Substitutions in an antibody Fv against a Chloroflexota nucleotidyltransferase domain protein

The target was a nucleotidyltransferase domain-containing protein from a Chloroflexota bacterium, possibly a single domain of it, with this sequence: MNPRRTRQVRTRKNKRVAPREIRAVVKKITQHFDPERVILFGSYAYGKPNAFSDVDLLVVLKTHERPRAKQIEIVRALSPHPFGMDILVRTPEQLEQRIRLGDPFMQEIAQRGKVLYERPRR

The binder was an antibody Fv that started as: VH: EVQLQQSGAELVRPGALVKLSCKASGFTFTYSKMHWVKQRPEQGLEWIGRIKPQNGNTIYDPKFQGKASITADTSSNTAYLQLSSLTSEDTAVYYCARSDYFIIFGPMDYWGQGTSVTVSS VL: DIQMTQSPASLSVSVGETVTITCRASENIFSFLAWYQQKQGKSPQLLVYAASNLADGVPSRFSGSGSGTQYSLKINSLQSEDFGNYYCQHTYYKPPYTFGGGTKLEIK

Modelled complex:
Amino acid sequence: MNPRRTRQVRTRKNKRVAPREIRAVVKKITQHFDPERVILFGSYAYGKPNAFSDVDLLVVLKTHERPRAKQIEIVRALSPHPFGMDILVRTPEQLEQRIRLGDPFMQEIAQRGKVLYERPRR
Amino acid sequence: EVQLQQSGAELVRPGALVKLSCKASGFTFTYSKMHWVKQRPEQGLEWIGRIKPQNGNTIYDPKFQGKASITADTSSNTAYLQLSSLTSEDTAVYYCARSDYFIIFGPMDYWGQGTSVTVSS
Amino acid sequence: DIQMTQSPASLSVSVGETVTITCRASENIFSFLAWYQQKQGKSPQLLVYAASNLADGVPSRFSGSGSGTQYSLKINSLQSEDFGNYYCQHTYYKPPYTFGGGTKLEIK
């Protein structure tokens, strides 16, 4: 019997987020939202994370909704959050466009990000 | 309407401890990041740290490690800043501010009115 | 830590003039930069976010620009209510989310 989730705020011990914890979150995202890709960026991908660093994820998925609305939906589905995270959503077209236009932030993610999930090609 | 209502002014002695509060209304508290900012008299702004009320994840500027402790209570929609081992260098106005949880790397878009802390013998 | 160097520290100008305040980051912050205004005795207020987006209610005489490590806040046709202090802040993934040293804008 699973206890009901409470509104209590839980804090992590002073410790980096382990790769298996990140993979578990990515699995929840892929199971519920069917993204094309999930890309790790920021300190966990190419920096020096500490116990307080957020896990930064770019979720690439096709949607008729505004990306912000999808971000809210994903964050809610992951609640309660086991660690600090930031979720950014882009459609494949938006990501391609920003890279084509020379957006240095999206180029850094594309070049230095760690792809944690990619949908198999059909 | 978004409001951040901070607790009243504090006059405290050196070595004491003070806990400041910031009560949020007009938005979903767990959909925010709550920041604390210090401003000494006639000086600029110093970012102290931030908490995500959703899960308690907290980060600090290293300069405030051991000095500041940030907490949040989602049942009362209140963020707290505790300052310990007070000295005259802690005499300042302390602001709380929020940023949107869902806007990655977003700004502090709403600020409280500030709480004056005066440390004197 | 990402250091934010803001200039000038103070500026004495007349109403109607155009003012530019600059902010330099010690490393690329990818346009995750905000500008705040603080009038005497008041809380800071957001002016610009993501380097170039005006916050709601901010007059169009304010504009932000820049990328990489170099950013500017420009005030065209300065009004009497624009005097006060201005701060930049980076909000990029690498805390601490430091502020620039500030710019005091005074009436000449």
């Amino acid at each position: 019997m699973n206890p009901r989730r409470t509104r209590q705020v839980r804090t992590r011990k002073n410790k980096r987020v382990a790769p298996r914890e990140i993979r578990a979150v990515v699995k929840k995202i892929t199971q519920h939202f069917d993204p094309e890709r999930v890309i790790l960026f920021g300190s966990y991908a190419y920096g020096k994370p500490n116990a307080f660093s957020d896990v930064d994820l770019l979720v690439v998925l096709k949607t008729h909704e505004r990306p912000r609305a999808k971000q809210i939906e994903i964050v809610r589905a992951l609640s309660p959050h086991p660690f600090g995270m930031d979720i950014l959503v882009r459609t494949p077209e938006q990501l391609e466009q920003r890279i084509r236009l020379g957006d240095p932030f999206m180029q850094e993610i594309a070049q230095r990000g760690k792809v944690l999930y990619e949908r198999p090609r059909r | 309407e978004v409001q951040l209502q901070q607790s009243g002014a504090e006059l405290v002695r050196p070595g004491a401890l003070v806990k400041l509060s910031c009560k949020a209304s007009g938005f979903t508290f767990t959909y925010s990041k709550m920041h604390w900012v210090k401003q000494r008299p006639e000086q600029g702004l110093e970012w102290i740290g931030r908490i995500k009320p959703q899960n308690g994840n907290t980060i600090y500027d290293p300069k405030f490690q051991g000095k500041a402790s940030i907490t949040a209570d989602t049942s009362s929609n209140t963020a707290y800043l505790q300052l310990s081992s007070l000295t005259s260098e802690d005499t300042a106005v302390y602001y709380c501010a929020r940023s949107d949880y869902f806007i990655i790397f977003g700004p502090m878009d709403y600020w409280g009115q500030g709480t004056s802390v005066t440390v004197s013998s | 830590d990402i250091q934010m160097t803001q200039s000038p520290a103070s500026l004495s100008v007349s109403v109607g003039e155009t003012v530019t305040i600059t902010c330099r980051a010690s490393e690329n912050i990818f346009s995750f930069l905000a500008w705040y205004q603080q009038k005497q005795g008041k809380s800071p207020q957001l002016l610009v976010y993501a380097a170039s987006n005006l916050a709601d209610g901010v007059p169009s005489r304010f504009s932000g620009s820049g990328s990489g490590t170099q950013y500017s806040l420009k005030i065209n046709s300065l009004q009497s209510e624009d005097f006060g202090n201005y701060y930049c802040q980076h909000t990029y993934y690498k805390p601490p989310y430091t502020f620039g040293g500030g710019t005091k804008l005074e009436i000449k």

Binder residues carry H: or L: for the heavy or light chain, target residues have no prefix, and numbering is sequential along each chain. The site included one helical stretch bearing R68, Q71, I72, V75 and R76, and another bearing P104, F105, E108 and R112. It also took in the strand from M85 to L88 and loop residues such as F41, F52, D54 and G84.

All structures and effects on binding were predicted and scored computationally, not measured. The starting Fv could not be placed on the target with confidence. Each design was compared with the reference, meaning the best design up to that point.

1. L:F30W, in CDR-L1, was inferior by the score to the starting Fv. Neither the phenylalanine nor the larger tryptophan gave a reliable pose, so there were no contacts to explain the drop.

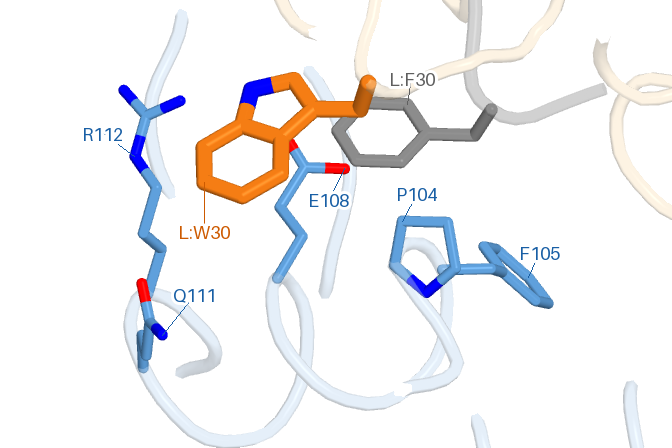
L:F30W near P104, F105 and E108, with the old side chain in gray, the new one in orange and target residues in blue. In every panel, a dashed line is a polar contact in that particular model; the description keeps to bonds found in a majority of the models.

2. L:Y92F, in CDR-L3, left the score about level. It removed the hydroxyl and kept the ring, but with the docking still uncertain this said little about either group.

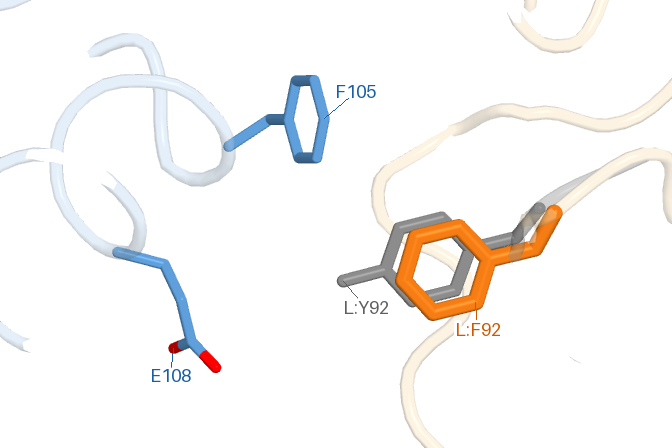
L:Y92F with target residues F105 and E108.

3. At the next position, L:Y93R also made little difference to the score. Exchanging an aromatic ring for a flexible, positively charged side chain did not settle the Fv on the target.

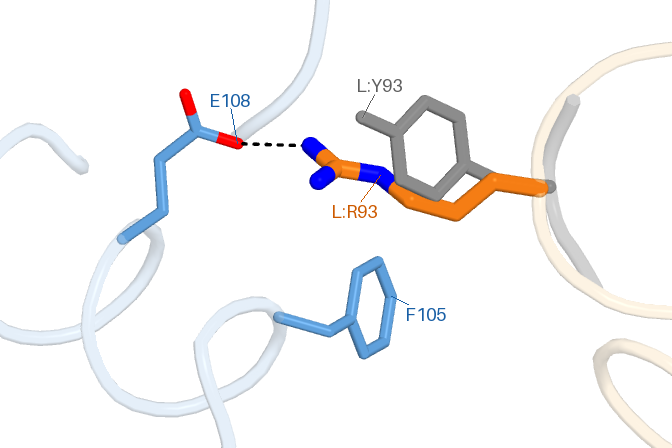
L:Y93R near F105 and E108, with the old binder superimposed on the new pose.

4. L:Y92R scored on a par with the reference. Arginine at this CDR-L3 position likewise left the binding mode unresolved, and it was not kept.

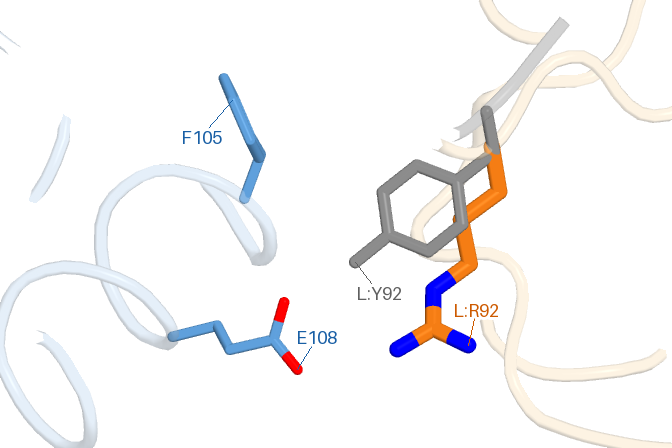
L:Y92R beside target residues F105 and E108.

5. In CDR-H3, H:P107A gave a design inferior by the score, and the starting Fv remained the reference. Losing the proline may have loosened the loop, though neither model was trustworthy enough to check that.

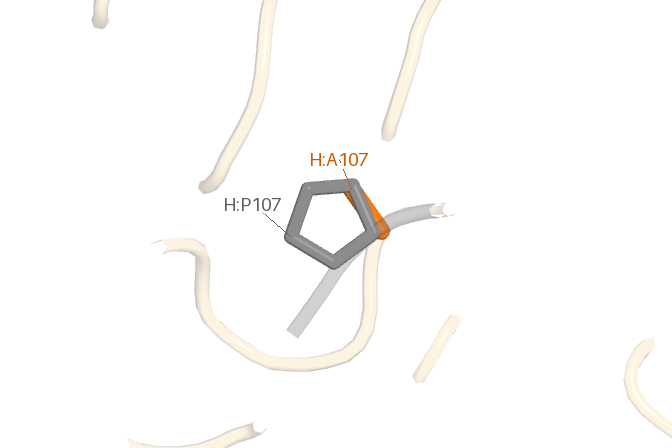
H:P107A, with the old binder overlaid on the new pose and no target residue near enough to draw.

6. H:N57I, in CDR-H2, was superior by the score and became the reference. The complex now had a credible pose, in which H:I57 lay against F83 and G84. An aliphatic side chain plausibly suited a phenyl ring and an exposed glycine backbone better than a polar amide did, although the asparagine had no dependable contacts for comparison.

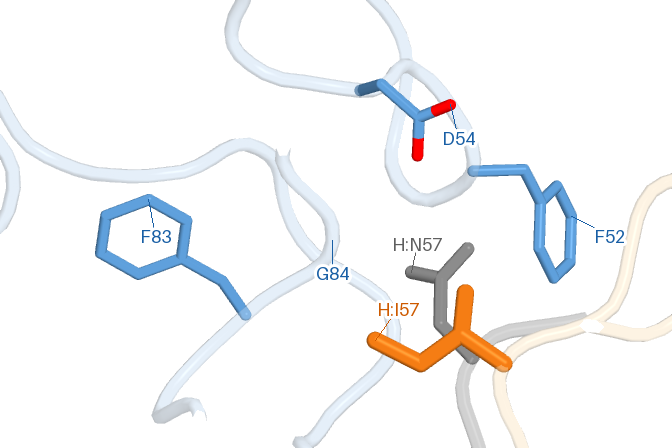
H:N57I with target residues F52, D54, F83 and G84.

7. Adding L:F32L in CDR-L1 made the design far superior by the score, and it was carried forward with H:N57I. The leucine rested on F105, as the phenylalanine had, but the pose shifted: L:Y92 gained packing against E108, while H:I59 left F52. The smaller side chain probably let the light chain seat better on this helix while preserving the hydrophobic contact.

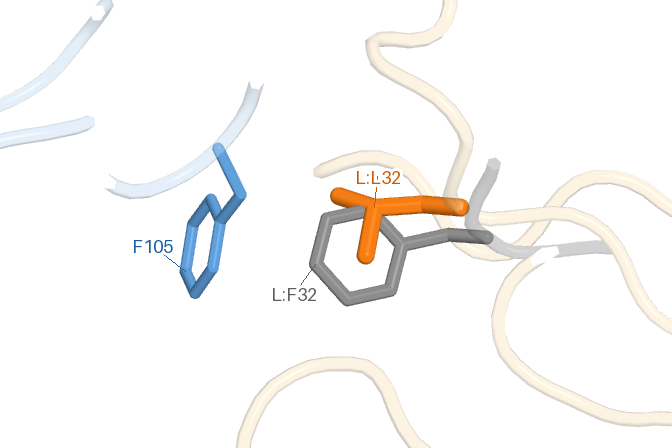
L:F32L beside target residue F105.

8. H:I104S, in CDR-H3, was far inferior by the score. The isoleucine had packed against F41, D86 and L88, whereas the serine only grazed those residues and I87. A new salt bridge between H:K33 and D86 did not make up the difference, which suggested that this largely nonpolar patch needed hydrophobic bulk to cover it.

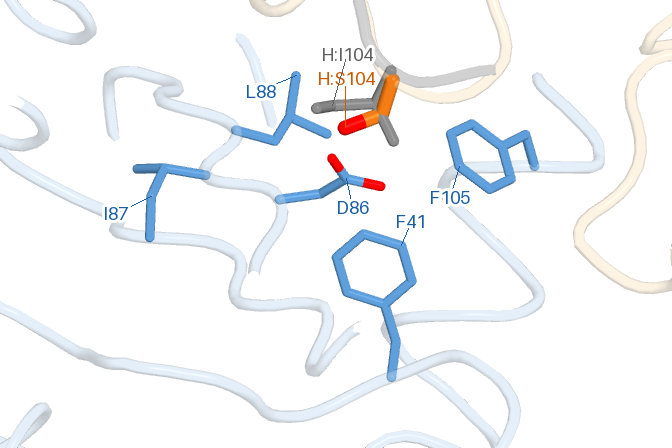
H:I104S among target residues F41, D86, I87, L88 and F105.

9. By the score, H:F102Y in the same loop was markedly inferior. Both rings lay against R68, Q71, I72 and V75, and both residues made a backbone hydrogen bond to Q71, so the contacts did not account for the loss. One possibility was that the added hydroxyl was crowded or partly buried without a partner.

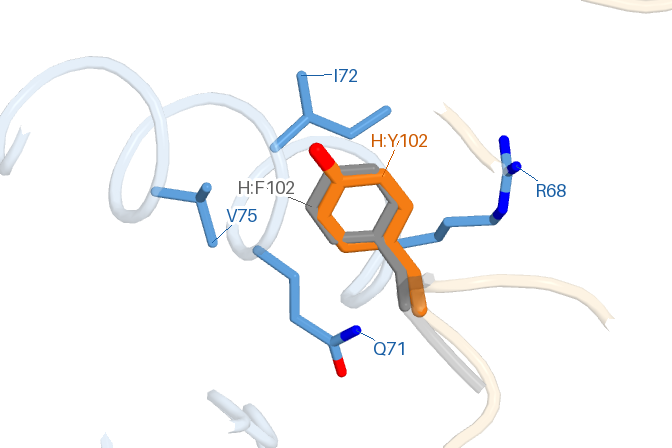
H:F102Y with target residues R68, Q71, I72 and V75.

10. L:F30D, in CDR-L1, proved far inferior by the score. In the reference the phenylalanine packed against P104 and E108, but with aspartate the Fv no longer docked convincingly. A carboxylate would be a poor partner for the proline ring and could be repelled by E108, and either effect may have contributed.

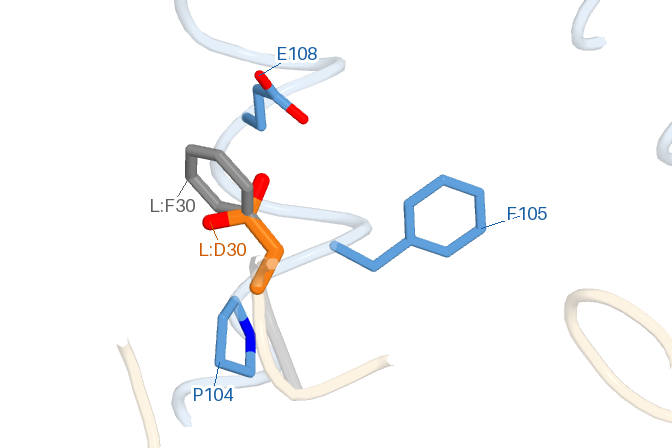
L:F30D near P104, F105 and E108, with the variant superimposed on the earlier design's pose.

11. H:Y31W, in CDR-H1, was roughly equal by the score and was not retained. The tyrosine packed against I72, while the tryptophan also reached V75 and R76, and H:I59 regained contact with F52. There was apparently room for a larger ring, but the wider footprint brought no predicted benefit.

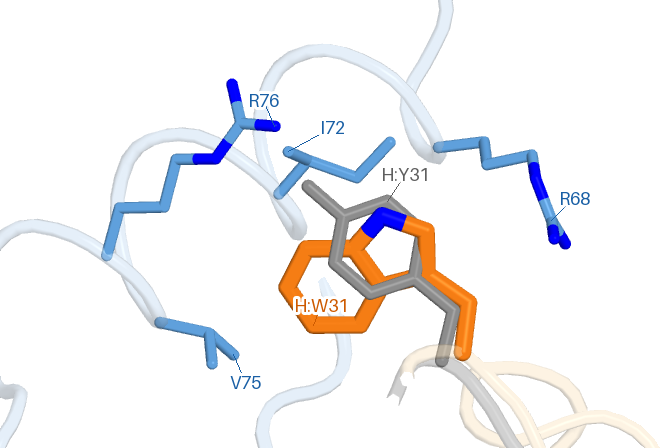
H:Y31W alongside target residues R68, I72, V75 and R76.

12. The CDR-H3 substitution H:D100S was inferior by a wide margin in score. The aspartate had formed a salt bridge with R68, and with the neutral serine the whole pose became uncertain. That charge pair probably helped to hold the loop in register on the helix that H:F102 also contacted.

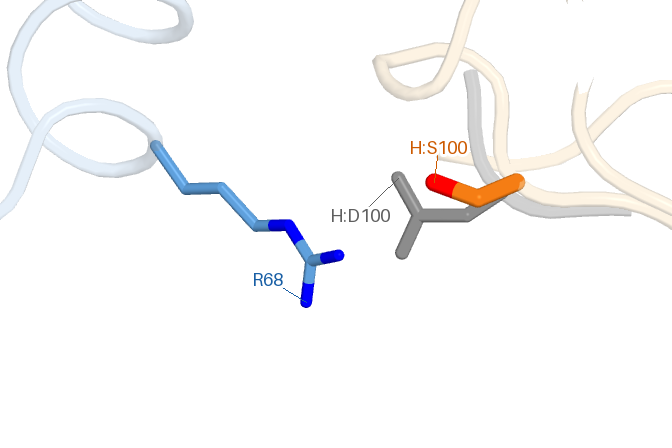
H:D100S with target residue R68.

13. H:F102L also came out far inferior by the score. The leucine kept the backbone hydrogen bond to Q71 and still met R68 and I72, but it lost the packing against Q71 and V75. Taken with the tyrosine result, this pointed to a surface that favored the reach of a phenyl ring without a polar group at its tip.

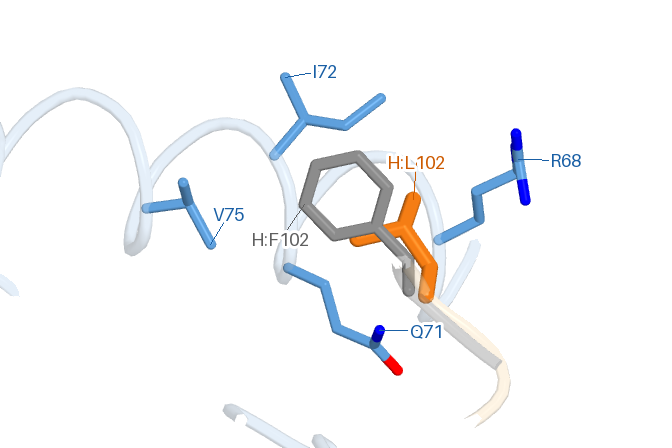
H:F102L with target residues R68, Q71, I72 and V75.

14. With L:Y92I in CDR-L3, the design was greatly inferior by the score. The tyrosine had both packed against E108 and hydrogen bonded to it, whereas the isoleucine made no persistent target contact. The pose moved, bringing H:I59 onto F52 and L:F30 onto F105. Losing the hold on E108 was a likely cause. Phenylalanine and arginine had been neutral here, but in the starting Fv, which had no defined interface to disrupt.

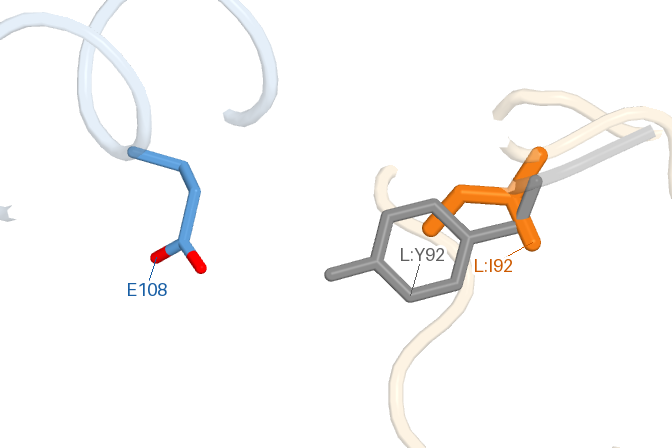
L:Y92I beside target residue E108.

15. L:S31Y, in CDR-L1, was far inferior to the reference by the score. The serine had touched P104, while the tyrosine packed against D103, P104 and F105 and hydrogen bonded to D103. However, the Fv shifted, and L:Y92 lost its packing against E108 as H:I59 met F52 and L:F30 met F105. The large ring seemed to gain its local contacts at the expense of the overall fit.

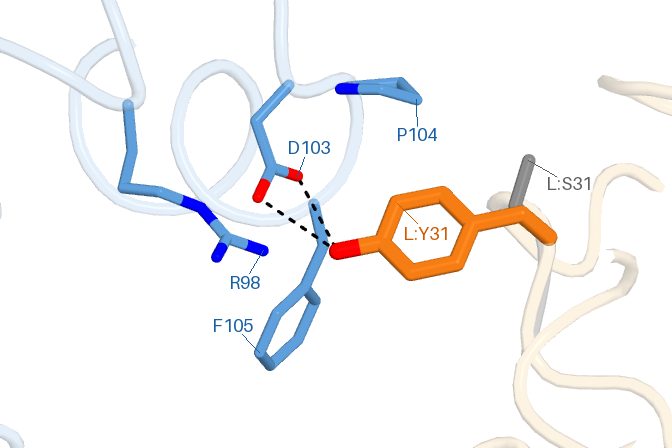
L:S31Y among target residues R98, D103, P104 and F105.

16. L:F30V, in the same loop, was far superior by the score and became the new reference. The valine kept the phenylalanine's contacts with P104 and E108 and added F105. Since aspartate had fared badly, and tryptophan had lowered the score of the starting Fv, a compact nonpolar side chain appeared to fit best. Touching F105 was unlikely to be the whole reason, because L:F30 had also done so in designs 14 and 15.

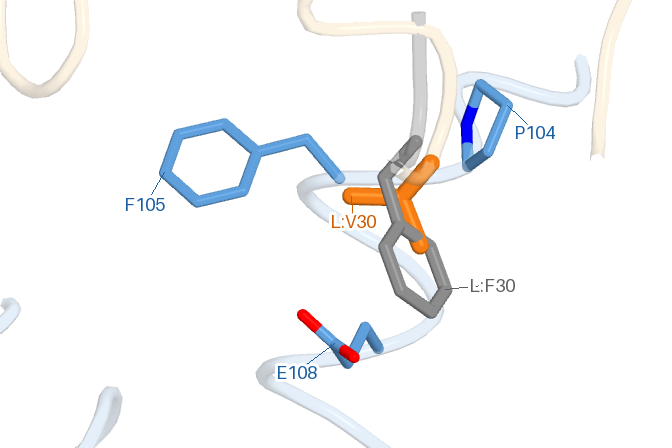
L:F30V with target residues P104, F105 and E108.

17. Nearby in CDR-L1, L:L32I was inferior by the score, so the leucine stayed. Both isomers contacted F105, but with isoleucine the packing of L:S31 on P104 and of L:Y92 on E108 disappeared, while H:I57 picked up F83 again. Branching at the beta carbon may have disturbed how the neighboring light-chain residues met the helix.

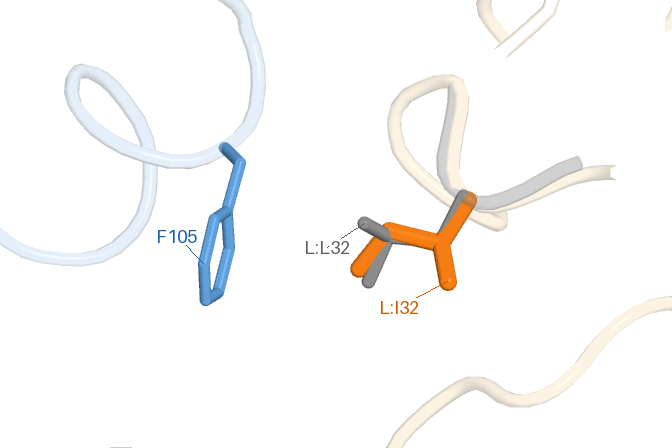
L:L32I beside target residue F105.

The best design overall was design 16, which combined H:N57I, L:F32L and L:F30V. It was far superior to the start by the score and had a confidently predicted interface. Its sequence was: VH: EVQLQQSGAELVRPGALVKLSCKASGFTFTYSKMHWVKQRPEQGLEWIGRIKPQNGITIYDPKFQGKASITADTSSNTAYLQLSSLTSEDTAVYYCARSDYFIIFGPMDYWGQGTSVTVSS VL: DIQMTQSPASLSVSVGETVTITCRASENIVSLLAWYQQKQGKSPQLLVYAASNLADGVPSRFSGSGSGTQYSLKINSLQSEDFGNYYCQHTYYKPPYTFGGGTKLEIK

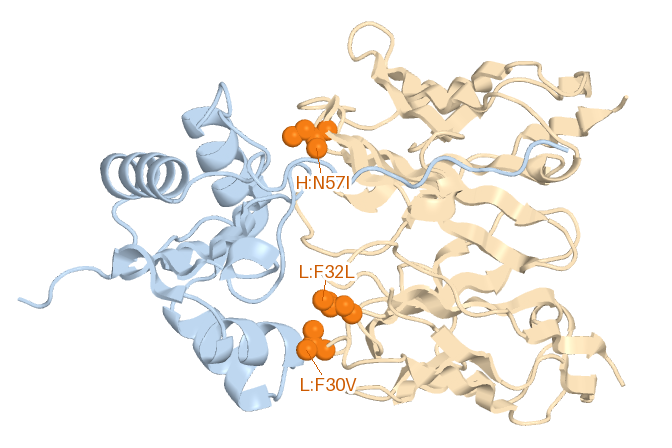
The whole final complex, with the target in pale blue, the binder in pale orange and the side chains changed from the start as orange spheres.

Against this target, the predictions favored a hydrophobic CDR-H3 anchored by a charge pair. That meant an acidic H:D100 opposite R68, a plain phenyl ring at H:F102 against the helix from R68 to V75, and aliphatic bulk at H:I104 over F41 and the strand from D86 to L88. Around P104, F105 and E108 they favored modest side chains in CDR-L1, namely nonpolar L:V30, small L:S31 and leucine in particular at L:32, with L:Y92 hydrogen bonding to E108. Hydrophobic H:I57 first brought a defined pose, although it was not among the final model's main contacts.

The final model also had salt bridges from H:R50 to D54 and from H:K52 to D54 and D86, a hydrogen bond from H:Q54 to H81, and packing of H:Y101 on V75 and of H:F105 on F41 and F105. None of these binder positions was varied. H:Y31 lay on I72 and hydrogen bonded to R76, and its position had tolerated tryptophan. L:Y93 covered G42, S43, Y46 and G47, but was substituted only before a pose emerged.

The predictions argued against large rings in CDR-L1, a negative charge at L:30, serine in place of the CDR-H3 anchors, and even conservative changes at H:F102. Extra contacts alone did not improve the modelled binding, and the designs that lost the packing of L:Y92 against E108 were all inferior by the score.